# Editing a nanobody against a DUF2442 domain-containing protein

The target is a DUF2442 domain-containing protein from Alphaproteobacteria: MTYSIRSVEVVRYPVLRVTFDDGFSGDYDLGDHIESGPVFAPLKDPKVFGEVAVAPGGRTFGWFLDREGHELDFCPDSTRIRLETEFVERLAEQHRSKRPAAE

The starting binder is a nanobody, numbered sequentially along its chain: QVQLVESGGGLVQAGGSLRLSCAASGFKHPIIFRAWFRRAPGKEREFVAAIIMSGENTFYTDSVKGRFTISRDHAKNTVSLQMNSLRPEDTAVYYCAAVAGVGSGTEPRTYWGQGTRVTVSA

Here is the predicted structure of the unmutated complex.
């Protein structure tokens, strides 16, 4: 609702770089979706994965966007929250109060 | 120019409460999330709490859950950390952090404040 997609590019299979209209960019690894979700099975083909597109106005991104009722796409707001969450989790893990192996 | 300014640190007795604030200014790109970290004497800086600017989800390290609450004030562009039931182990310098974009296609950058000292006496 609040966010629009500016661009999506393949960094490497199965990782996308998603850039939003406000300039935030994050890497979205779709490996778990592809491996465990039957609806994502077409994306096991890297050629299909590479055809990722952004809908008009950046309202969604994904695959088969011209196939009404059969789109395989992602909500920008949900994607944004996921990428921000993953960044928080990485930063928190980098600074977690841990006991090194010797402790 | 980017600034994060912490305030509200001080000396408090165990069991007491303290509220830290962090004001952000000078950011040219949207702040993605705000966080608090702390560094106890002789220890590395560790994560305490974070709040995502979209969706307002909050995250806490286990040792502060139920005692600390992170919140934000949109009008003042500030983030606060309410610290209740304080323990001597919470003694540390507390740092405000913000993660924000730096430009199109570039990974976000973490910005740090200078820190505010919290001392919890037995």
């Amino acid at each position: 609702m609040t966010y629009s997609i500016r661009s999506v590019e393949v960094v490497r299979y199965p990782v996308l770089r998603v850039t939003f209209d406000d300039g935030f960019s994050g890497d979205y690894d779709l490996g778990d979706h592809i491996e465990s979700g039957p609806v994502f099975a077409p994306l096991k083909d890297p050629k299909v994965f590479g055809e990722v597109a952004v809908a008009p106005g950046g309202r969604t991104f994904g695959w088969f966007l011209d196939r009404e009722g059969h789109e395989l796409d992602f909500c920008p707001d949900s994607t944004r929250i996921r990428l921000e969450t993953e960044f928080v989790e990485r930063l928190a893990e980098q600074h977690r109060s841990k006991r090194p192996a010797a402790e | 120019q980017v600034q994060l300014v912490e305030s509200g640190g001080g000396l408090v007795q165990a069991g007491g409460s303290l509220r830290l604030s962090c004001a952000a200014s000078g950011f040219k790109h949207p702040i993605i999330f705000r966080a608090w970290f702390r560094r106890a004497p002789g220890k590395e800086r560790e994560f305490v709490a974070a709040i995502i600017m979209s969706g307002e989800n909050t995250f806490y390290t286990d040792s502060v859950k139920g005692r600390f609450t992170i919140s934000r004030d949109h009008a003042k562009n500030t983030v606060s950390l309410q610290m209740n039931s304080l323990r001597p182990e919470d003694t540390a310098v507390y740092y405000c952090a913000a993660v924000a974009g730096v430009g199109s296609g570039t990974e976000p950058r973490t910005y740090w404040g200078q820190g505010t000292r919290v001392t919890v006496s037995a």

Every structure and binding outcome here comes from prediction, and none has been measured.

## S104→D and P108→Y

In the binder's CDR3, S104 hydrogen-bonds to target R6, and P108 rests on target F24 and F87. What happens with S104→D and P108→Y?

The mutant is predicted to bind worse, so the starting design remains the incumbent, the best so far. The calculation cannot place the mutant reliably on the target, which leaves no contacts to explain the loss.

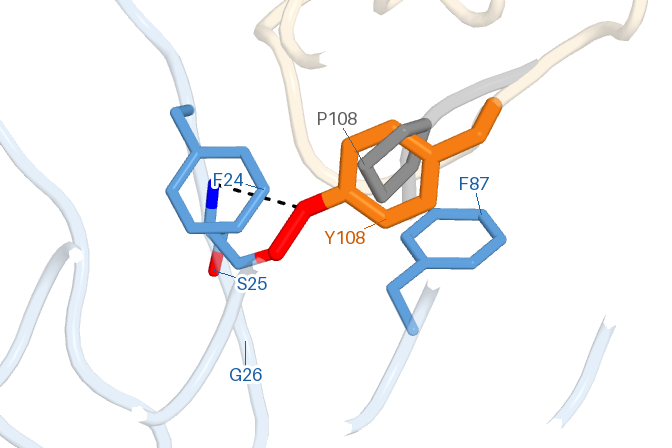
P108→Y near target F24, S25, G26 and F87, with the old side chain gray, the new one orange and target residues blue. These views use one predicted model apiece and draw its polar contacts as dashes; a bond that most other predictions lack is treated as absent in the text.

## I32→H and M53→K

Binder I32, in CDR1, lies against target F24 and E84, while M53 in CDR2 grazes that same glutamate. How do the more polar I32→H and M53→K fare?

Predicted binding is weaker, and both edits are dropped. No dependable pose emerges. Histidine may be a poorer partner than isoleucine for the nonpolar target F24, but its effect cannot be separated from the lysine's.

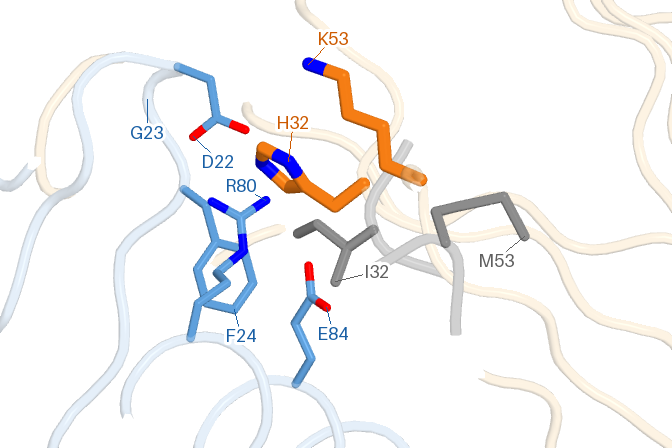
I32→H and M53→K beside target D22, F24, R80 and E84.

## A50→L, G55→L and G103→S

Three small binder residues only brush the target: A50 and G55 in CDR2 lie near its V88 and I81, and G103 in CDR3 near its G23. What comes of enlarging them with A50→L, G55→L and G103→S?

The calculation strongly disfavors this mutant, and the incumbent stands. Its placement is uncertain, so crowding by the leucines and lost glycine flexibility are only possible explanations.

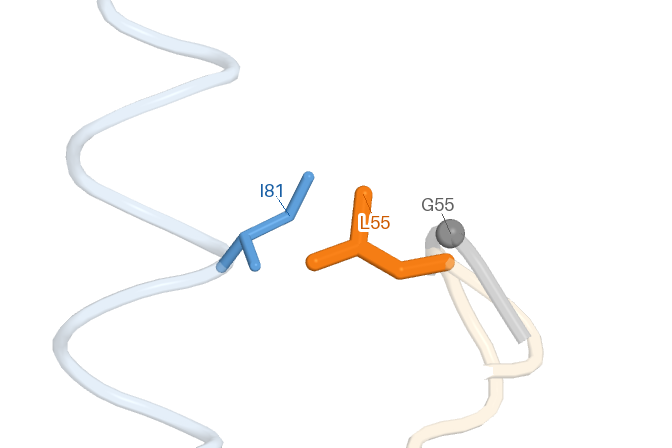
G55→L near target I81, with the mutant laid onto the earlier design's pose.

## F33→Y and T110→A

Binder F33, in CDR1, sits on a nonpolar helical patch formed by target F87, V88 and L91. T110 in CDR3 just reaches that leucine. What do F33→Y and T110→A do here?

They are predicted to weaken binding greatly and are discarded. There is no trustworthy pose to inspect, though burying tyrosine's hydroxyl on this patch without a hydrogen-bond partner could be costly.

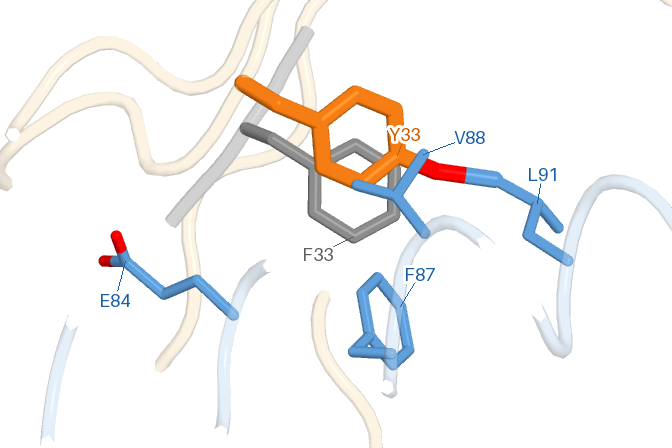
F33→Y among target E84, F87, V88 and L91.

## F33→Y, G105→L and T110→V

What if F33→Y comes with G105→L and T110→V instead? Binder F33 and T110 start from the same helical contacts, and G105 in CDR3 skims target R17, T19 and S25.

Predicted binding is again far weaker, with no reliable placement, and nothing is kept. Two large losses sharing F33→Y cast suspicion on the hydroxyl, although neither mutant tests it alone.

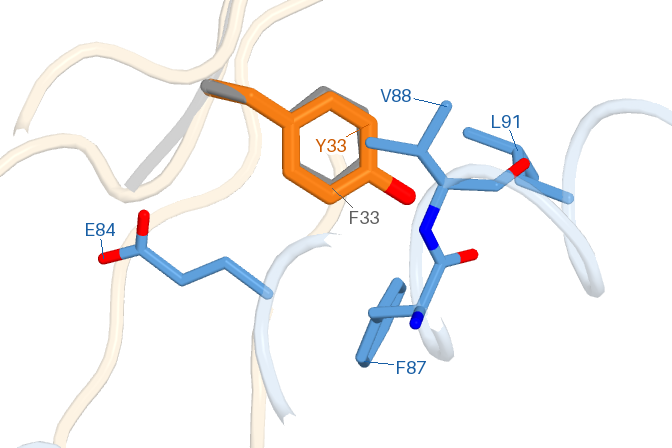
F33→Y with target E84, F87, V88 and L91, the mutant superimposed on the earlier design's pose.

## I32→F and N57→R

Binder I32 contacts target F24 and E84, while N57 in CDR2 hardly reaches target I81. Which way do I32→F and N57→R move the prediction?

This mutant is predicted to bind better and becomes the incumbent. F32 lies against target G23 and F24. R57 runs along target I81, forms a salt bridge with target E84 and hydrogen-bonds to target T85. Binder F33 trades target L91 for F24 and E84, while binder P30 and R45 lose their packing. Arginine's reach and charge plausibly suit this acidic spot, though the new aromatic ring may contribute too.

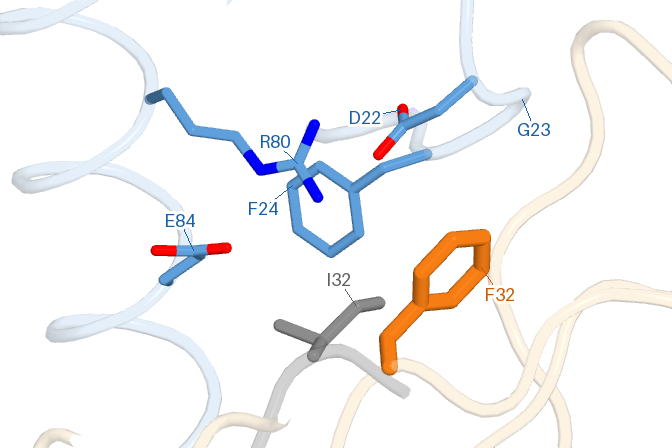
I32→F beside target D22, G23, F24, R80 and E84.

## G55→R and P108→Y

Binder G55 now has no consistent partner, and P108 still rests on target F24 and F87. How does the pair G55→R and P108→Y compare?

It is disfavored by the calculation and set aside. Yet R55 hydrogen-bonds to target Y3 and leans on target I81, while Y108 meets target F24 and S25 and hydrogen-bonds to the latter's backbone. Position 108 does lose target F87, but the contacts offer no clear explanation.

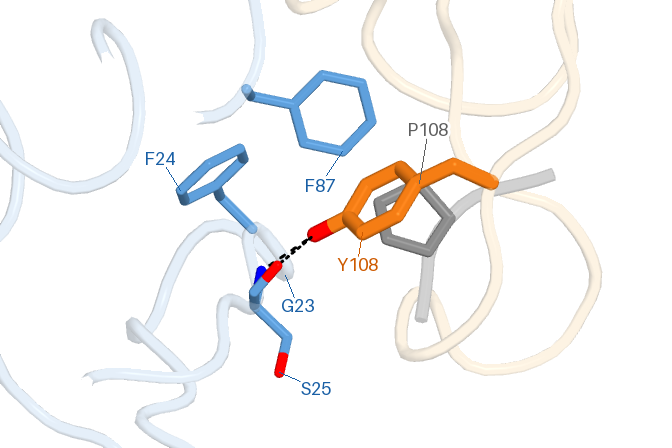
P108→Y with target G23, F24, S25 and F87.

## F33→L and P108→Y

In the incumbent, F33 touches target F24, E84, F87 and V88, sharing both aromatic partners with binder P108. What follows from combining F33→L with P108→Y?

Predicted binding is stronger, and both edits carry forward. The pose shifts: L33 settles against target F87 and L91, and binder Y108 and F32 both meet target F87. In the framework, F37 gains target A92 and E44 gains target S97. A smaller, still nonpolar residue at 33 may let the binder seat differently along the helix, though neither edit is isolated.

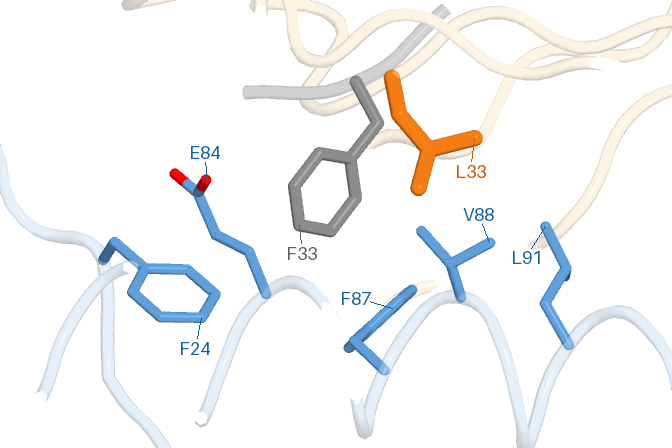
F33→L among target F24, E84, F87, V88 and L91.

## G101→L and T106→G

Within CDR3, binder G101 has no regular contact, while T106 leans on target S25. What is the effect of adding one side chain and removing another, with G101→L and T106→G?

The calculation favors the mutant, which becomes the incumbent. L101 reaches target G23, G106 only grazes target S25, and binder Y108 picks up target F24. The leucine may supply useful nonpolar surface, while the glycine may let the loop adjust.

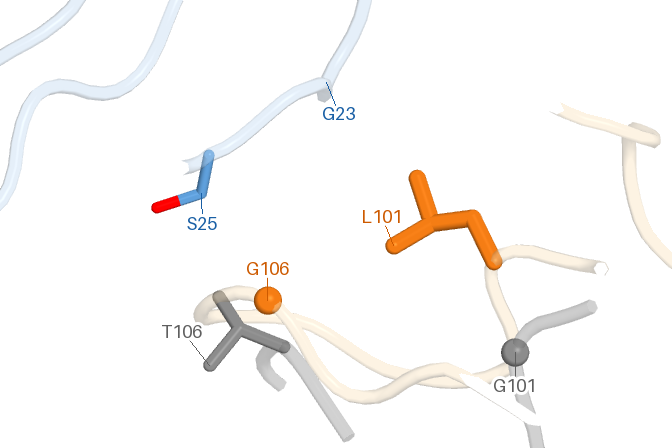
T106→G and G101→L near target G23 and S25.

## K28→T, S104→D and T110→V

Neither binder K28, in CDR1, nor S104 now holds a steady contact, and T110 sits against target H95. Where do K28→T, S104→D and T110→V lead?

They are predicted to strengthen binding, and all three enter the incumbent. T28 and D104 still lack steady partners, and V110 lightly touches target L91 and H95. Binder R57 moves its hydrogen bond from target T85 to Y3 and approaches the like-charged target R80. These contacts do not readily explain the gain.

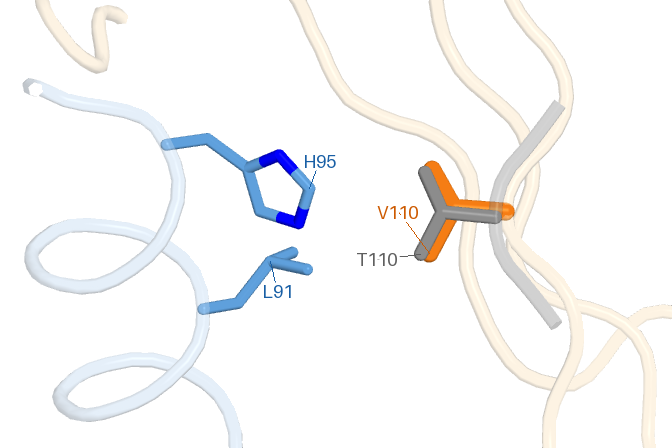
T110→V beside target L91 and H95.

## V99→P and G106→P

Binder V99 presses on target F87 and L91, and G106 skims target S25. What does stiffening CDR3 with V99→P and G106→P do?

The mutant is predicted to bind worse and is not kept. P106 reaches target R17, but P99 retains only target F87. Binder L33 also loses target L91, although V110 gains it, and binder S54 and R57 each lose a hydrogen bond to target Y3. The prolines may constrain the loop in a way that disturbs the wider fit.

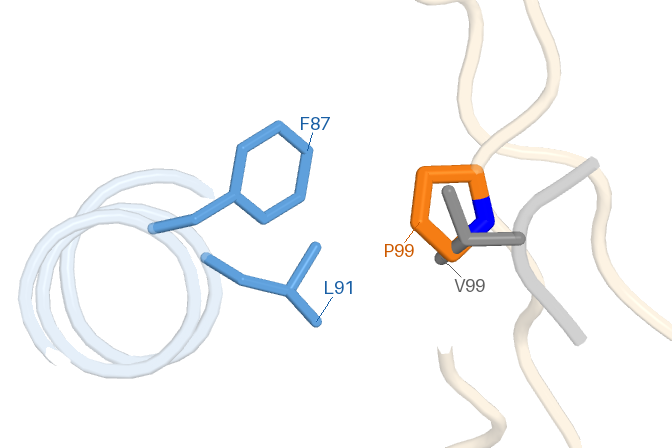
V99→P next to target F87 and L91.

## V99→A and Y108→R

Binder V99 contacts target F87 and L91, and Y108 shares the phenylalanine. How does this patch respond to V99→A and Y108→R?

Predicted binding is much weaker, leaving the incumbent in place. Binder A99 and L33 both lose target L91. R108 lies against target F24 and F87 but comes close to target R90. Reduced nonpolar packing and repulsion between the arginines are both plausible causes.

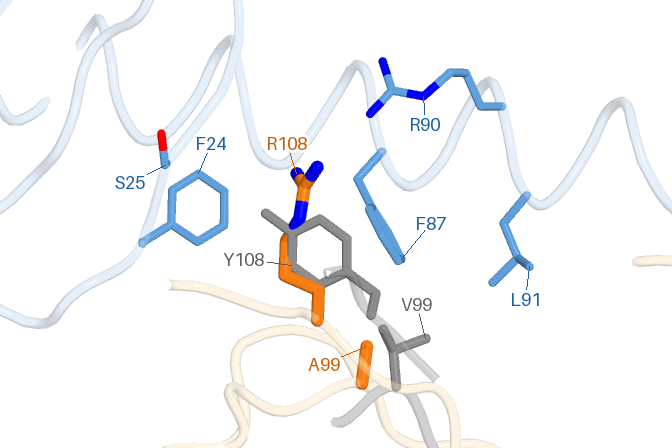
Y108→R and V99→A with target F24, F87, R90 and L91.

## A50→L and S54→G

In CDR2, binder A50 just brushes target V88, while S54 hydrogen-bonds to target Y3 through both backbone and side chain. What results from A50→L and S54→G?

The pair is strongly disfavored by the calculation and dropped. G54 merely grazes target M1 and Y3. L50 does meet target V88, but binder F47 loses that partner, and binder F37 loses target L91. The missing hydrogen bonds may matter, and leucine may crowd out the framework, which would fit the earlier loss involving A50→L.

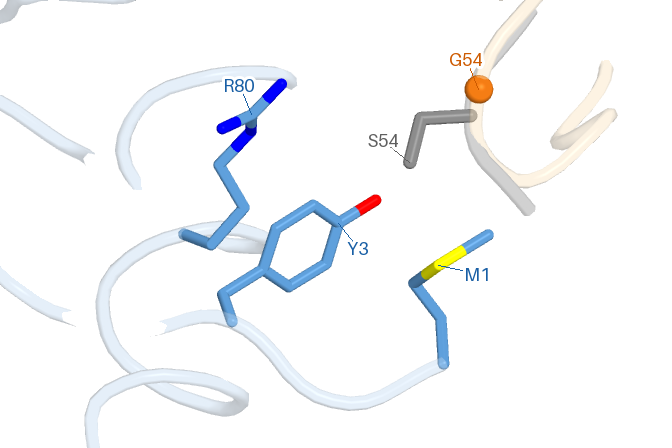
S54→G near target M1, Y3 and R80.

## R57→G and F59→L

Binder R57 engages target Y3 and I81 and forms a salt bridge with target E84, while F59 covers target T85 and V88. What happens when CDR2 is trimmed by R57→G and F59→L?

This mutant is predicted to bind far worse, so the incumbent stays. G57 has no lasting contact, L59 keeps only target T85, and binder L33 slips from target F87 and L91 to V88. Losing both the salt bridge and the aromatic cover probably loosens the hold on the helix.

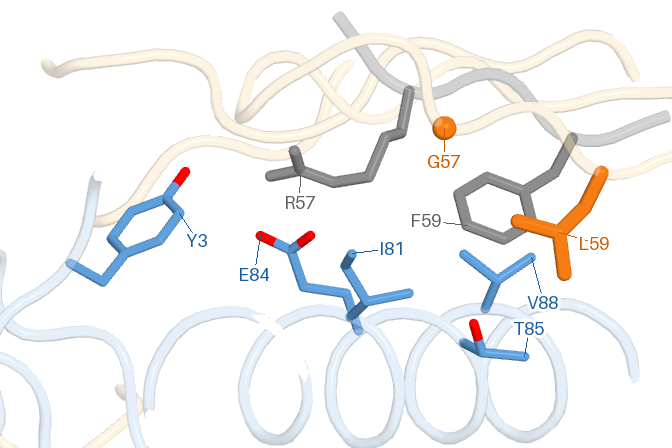
R57→G and F59→L with target Y3, I81, E84, T85 and V88.

## F32→N, G106→A and Y108→R

Binder F32 sits against target F24 and F87, Y108 also meets target F87, and G106 skims target S25. How do F32→N, G106→A and Y108→R fare together?

They are predicted to weaken binding sharply, and none is retained. N32 has no steady partner, A106 grazes target R17, and R108 again approaches target R90. The hydrogen bonds to target Y3 also disappear. Lost aromatic packing and charge repulsion are likely contributors.

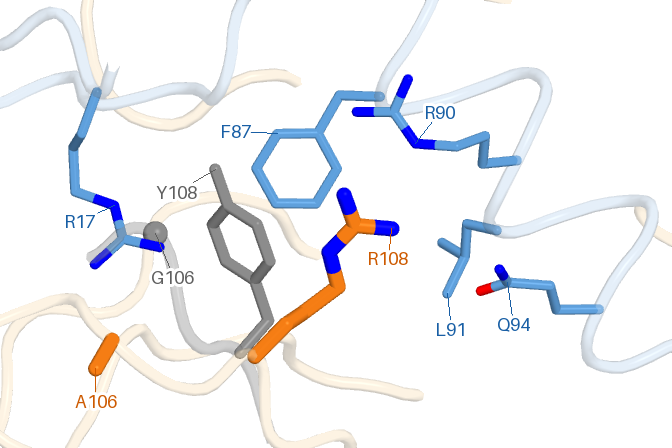
Y108→R and G106→A near target R17, F87 and R90, with the old binder laid onto the new pose.

## L101→V and Y108→L

In the incumbent, L101 rests on target F24 and Y108 on target F87. What difference do the nonpolar edits L101→V and Y108→L make?

Predicted binding is far weaker, and the incumbent holds. The shorter V101 only brushes target G23, while L108 touches target F24 and F87. Binder S54 and R57 each lose a hydrogen bond to target Y3. Reach and shape seem to matter here beyond nonpolar character, though either edit could be responsible.

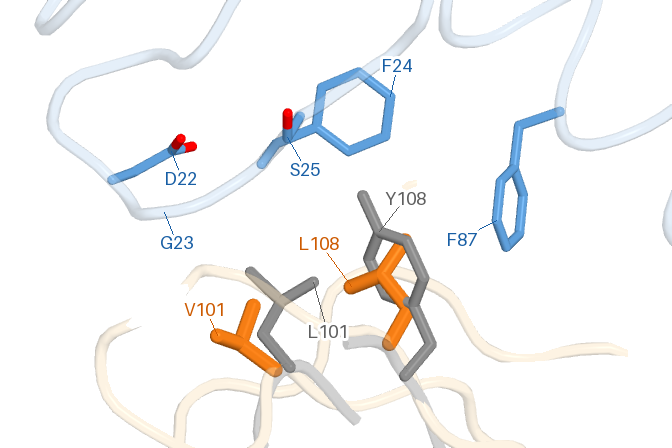
Y108→L and L101→V beside target G23, F24, S25 and F87.

## S54→R and L101→I

Binder S54 hydrogen-bonds to target Y3, and L101 lies on target F24. What about S54→R and L101→I?

Predicted binding is essentially unchanged, so the incumbent is kept. R54 forms salt bridges with target D21 and D22, leans on target Y3 and hydrogen-bonds to the backbone of target T2. However, it sits near target R80, I101 makes only glancing contacts, and binder R57 leaves target Y3. The gains and losses may cancel.

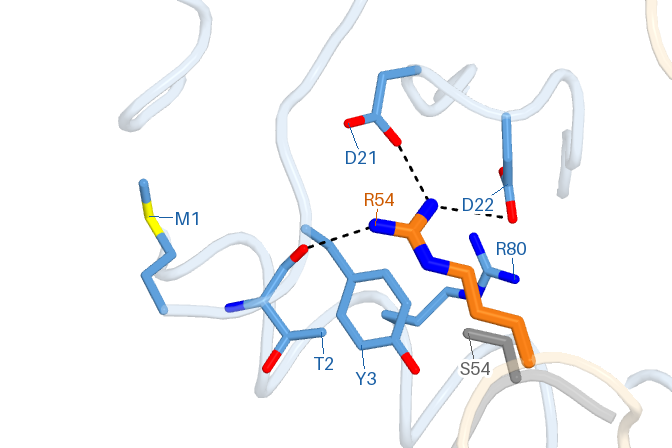
S54→R among target T2, Y3, D21, D22 and R80.

## F59→Y and V99→I

Binder F59 covers target T85 and V88, and V99 meets target F87 and L91. What do the small additions F59→Y and V99→I bring?

The calculation disfavors them, and neither is kept. Both residues retain their partners, and Y59 adds a hydrogen bond to target E84, but binder F37 loses target L91. The new bond may not repay the cost of shedding water, or isoleucine may nudge the helix away from the framework.

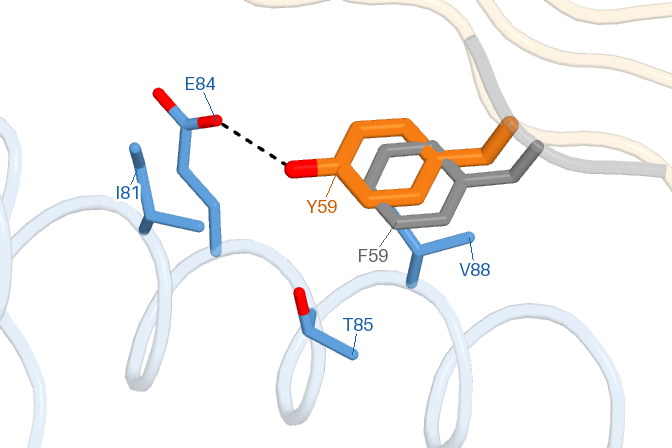
F59→Y near target I81, E84, T85 and V88.

## What the predictions favor

The best design overall carries K28→T, I32→F, F33→L, N57→R, G101→L, S104→D, T106→G, P108→Y and T110→V. It is predicted to bind far better than the start, with a confidently modelled interface.

Its sequence is: QVQLVESGGGLVQAGGSLRLSCAASGFTHPIFLRAWFRRAPGKEREFVAAIIMSGERTFYTDSVKGRFTISRDHAKNTVSLQMNSLRPEDTAVYYCAAVALVGDGGEYRVYWGQGTRVTVSA

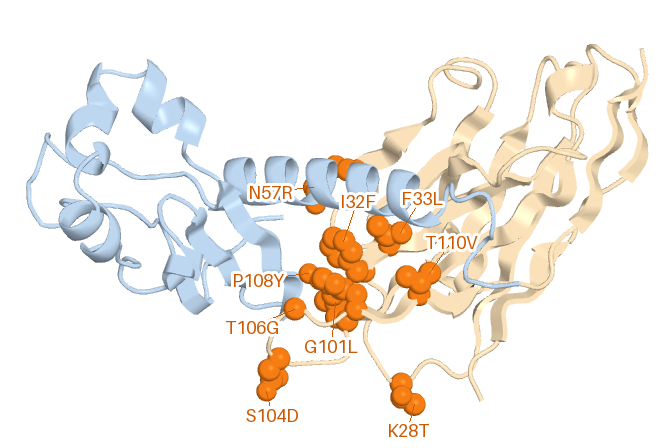
The whole final complex, with the target pale blue, the binder pale orange and side chains that differ from the start as orange spheres.

The predictions favor close nonpolar cover over target F24, F87 and L91. The binder supplies it with aromatic rings at 32 and 108, leucines at 33 and 101, and valine at 99. Framework F37, F47 and W112 continue that cover along the target helix, over V88, A92 and H95, while binder E44 forms a salt bridge with target R96.

In CDR2, they favor arginine at 57 to reach target E84, a hydrogen-bonding residue at 54 beside target Y3, and phenylalanine at 59 over target T85 and V88.

They disfavor mutants with polar residues at binder position 32, tyrosine at 33 or 59, leucine at 50, bulky residues at 55, replacements for V99, or arginine at 108 near target R90. Because edits always come in groups, each preference is an inference. Extra hydrogen bonds or salt bridges do not by themselves ensure stronger predicted binding, so each is best weighed against the contacts lost elsewhere.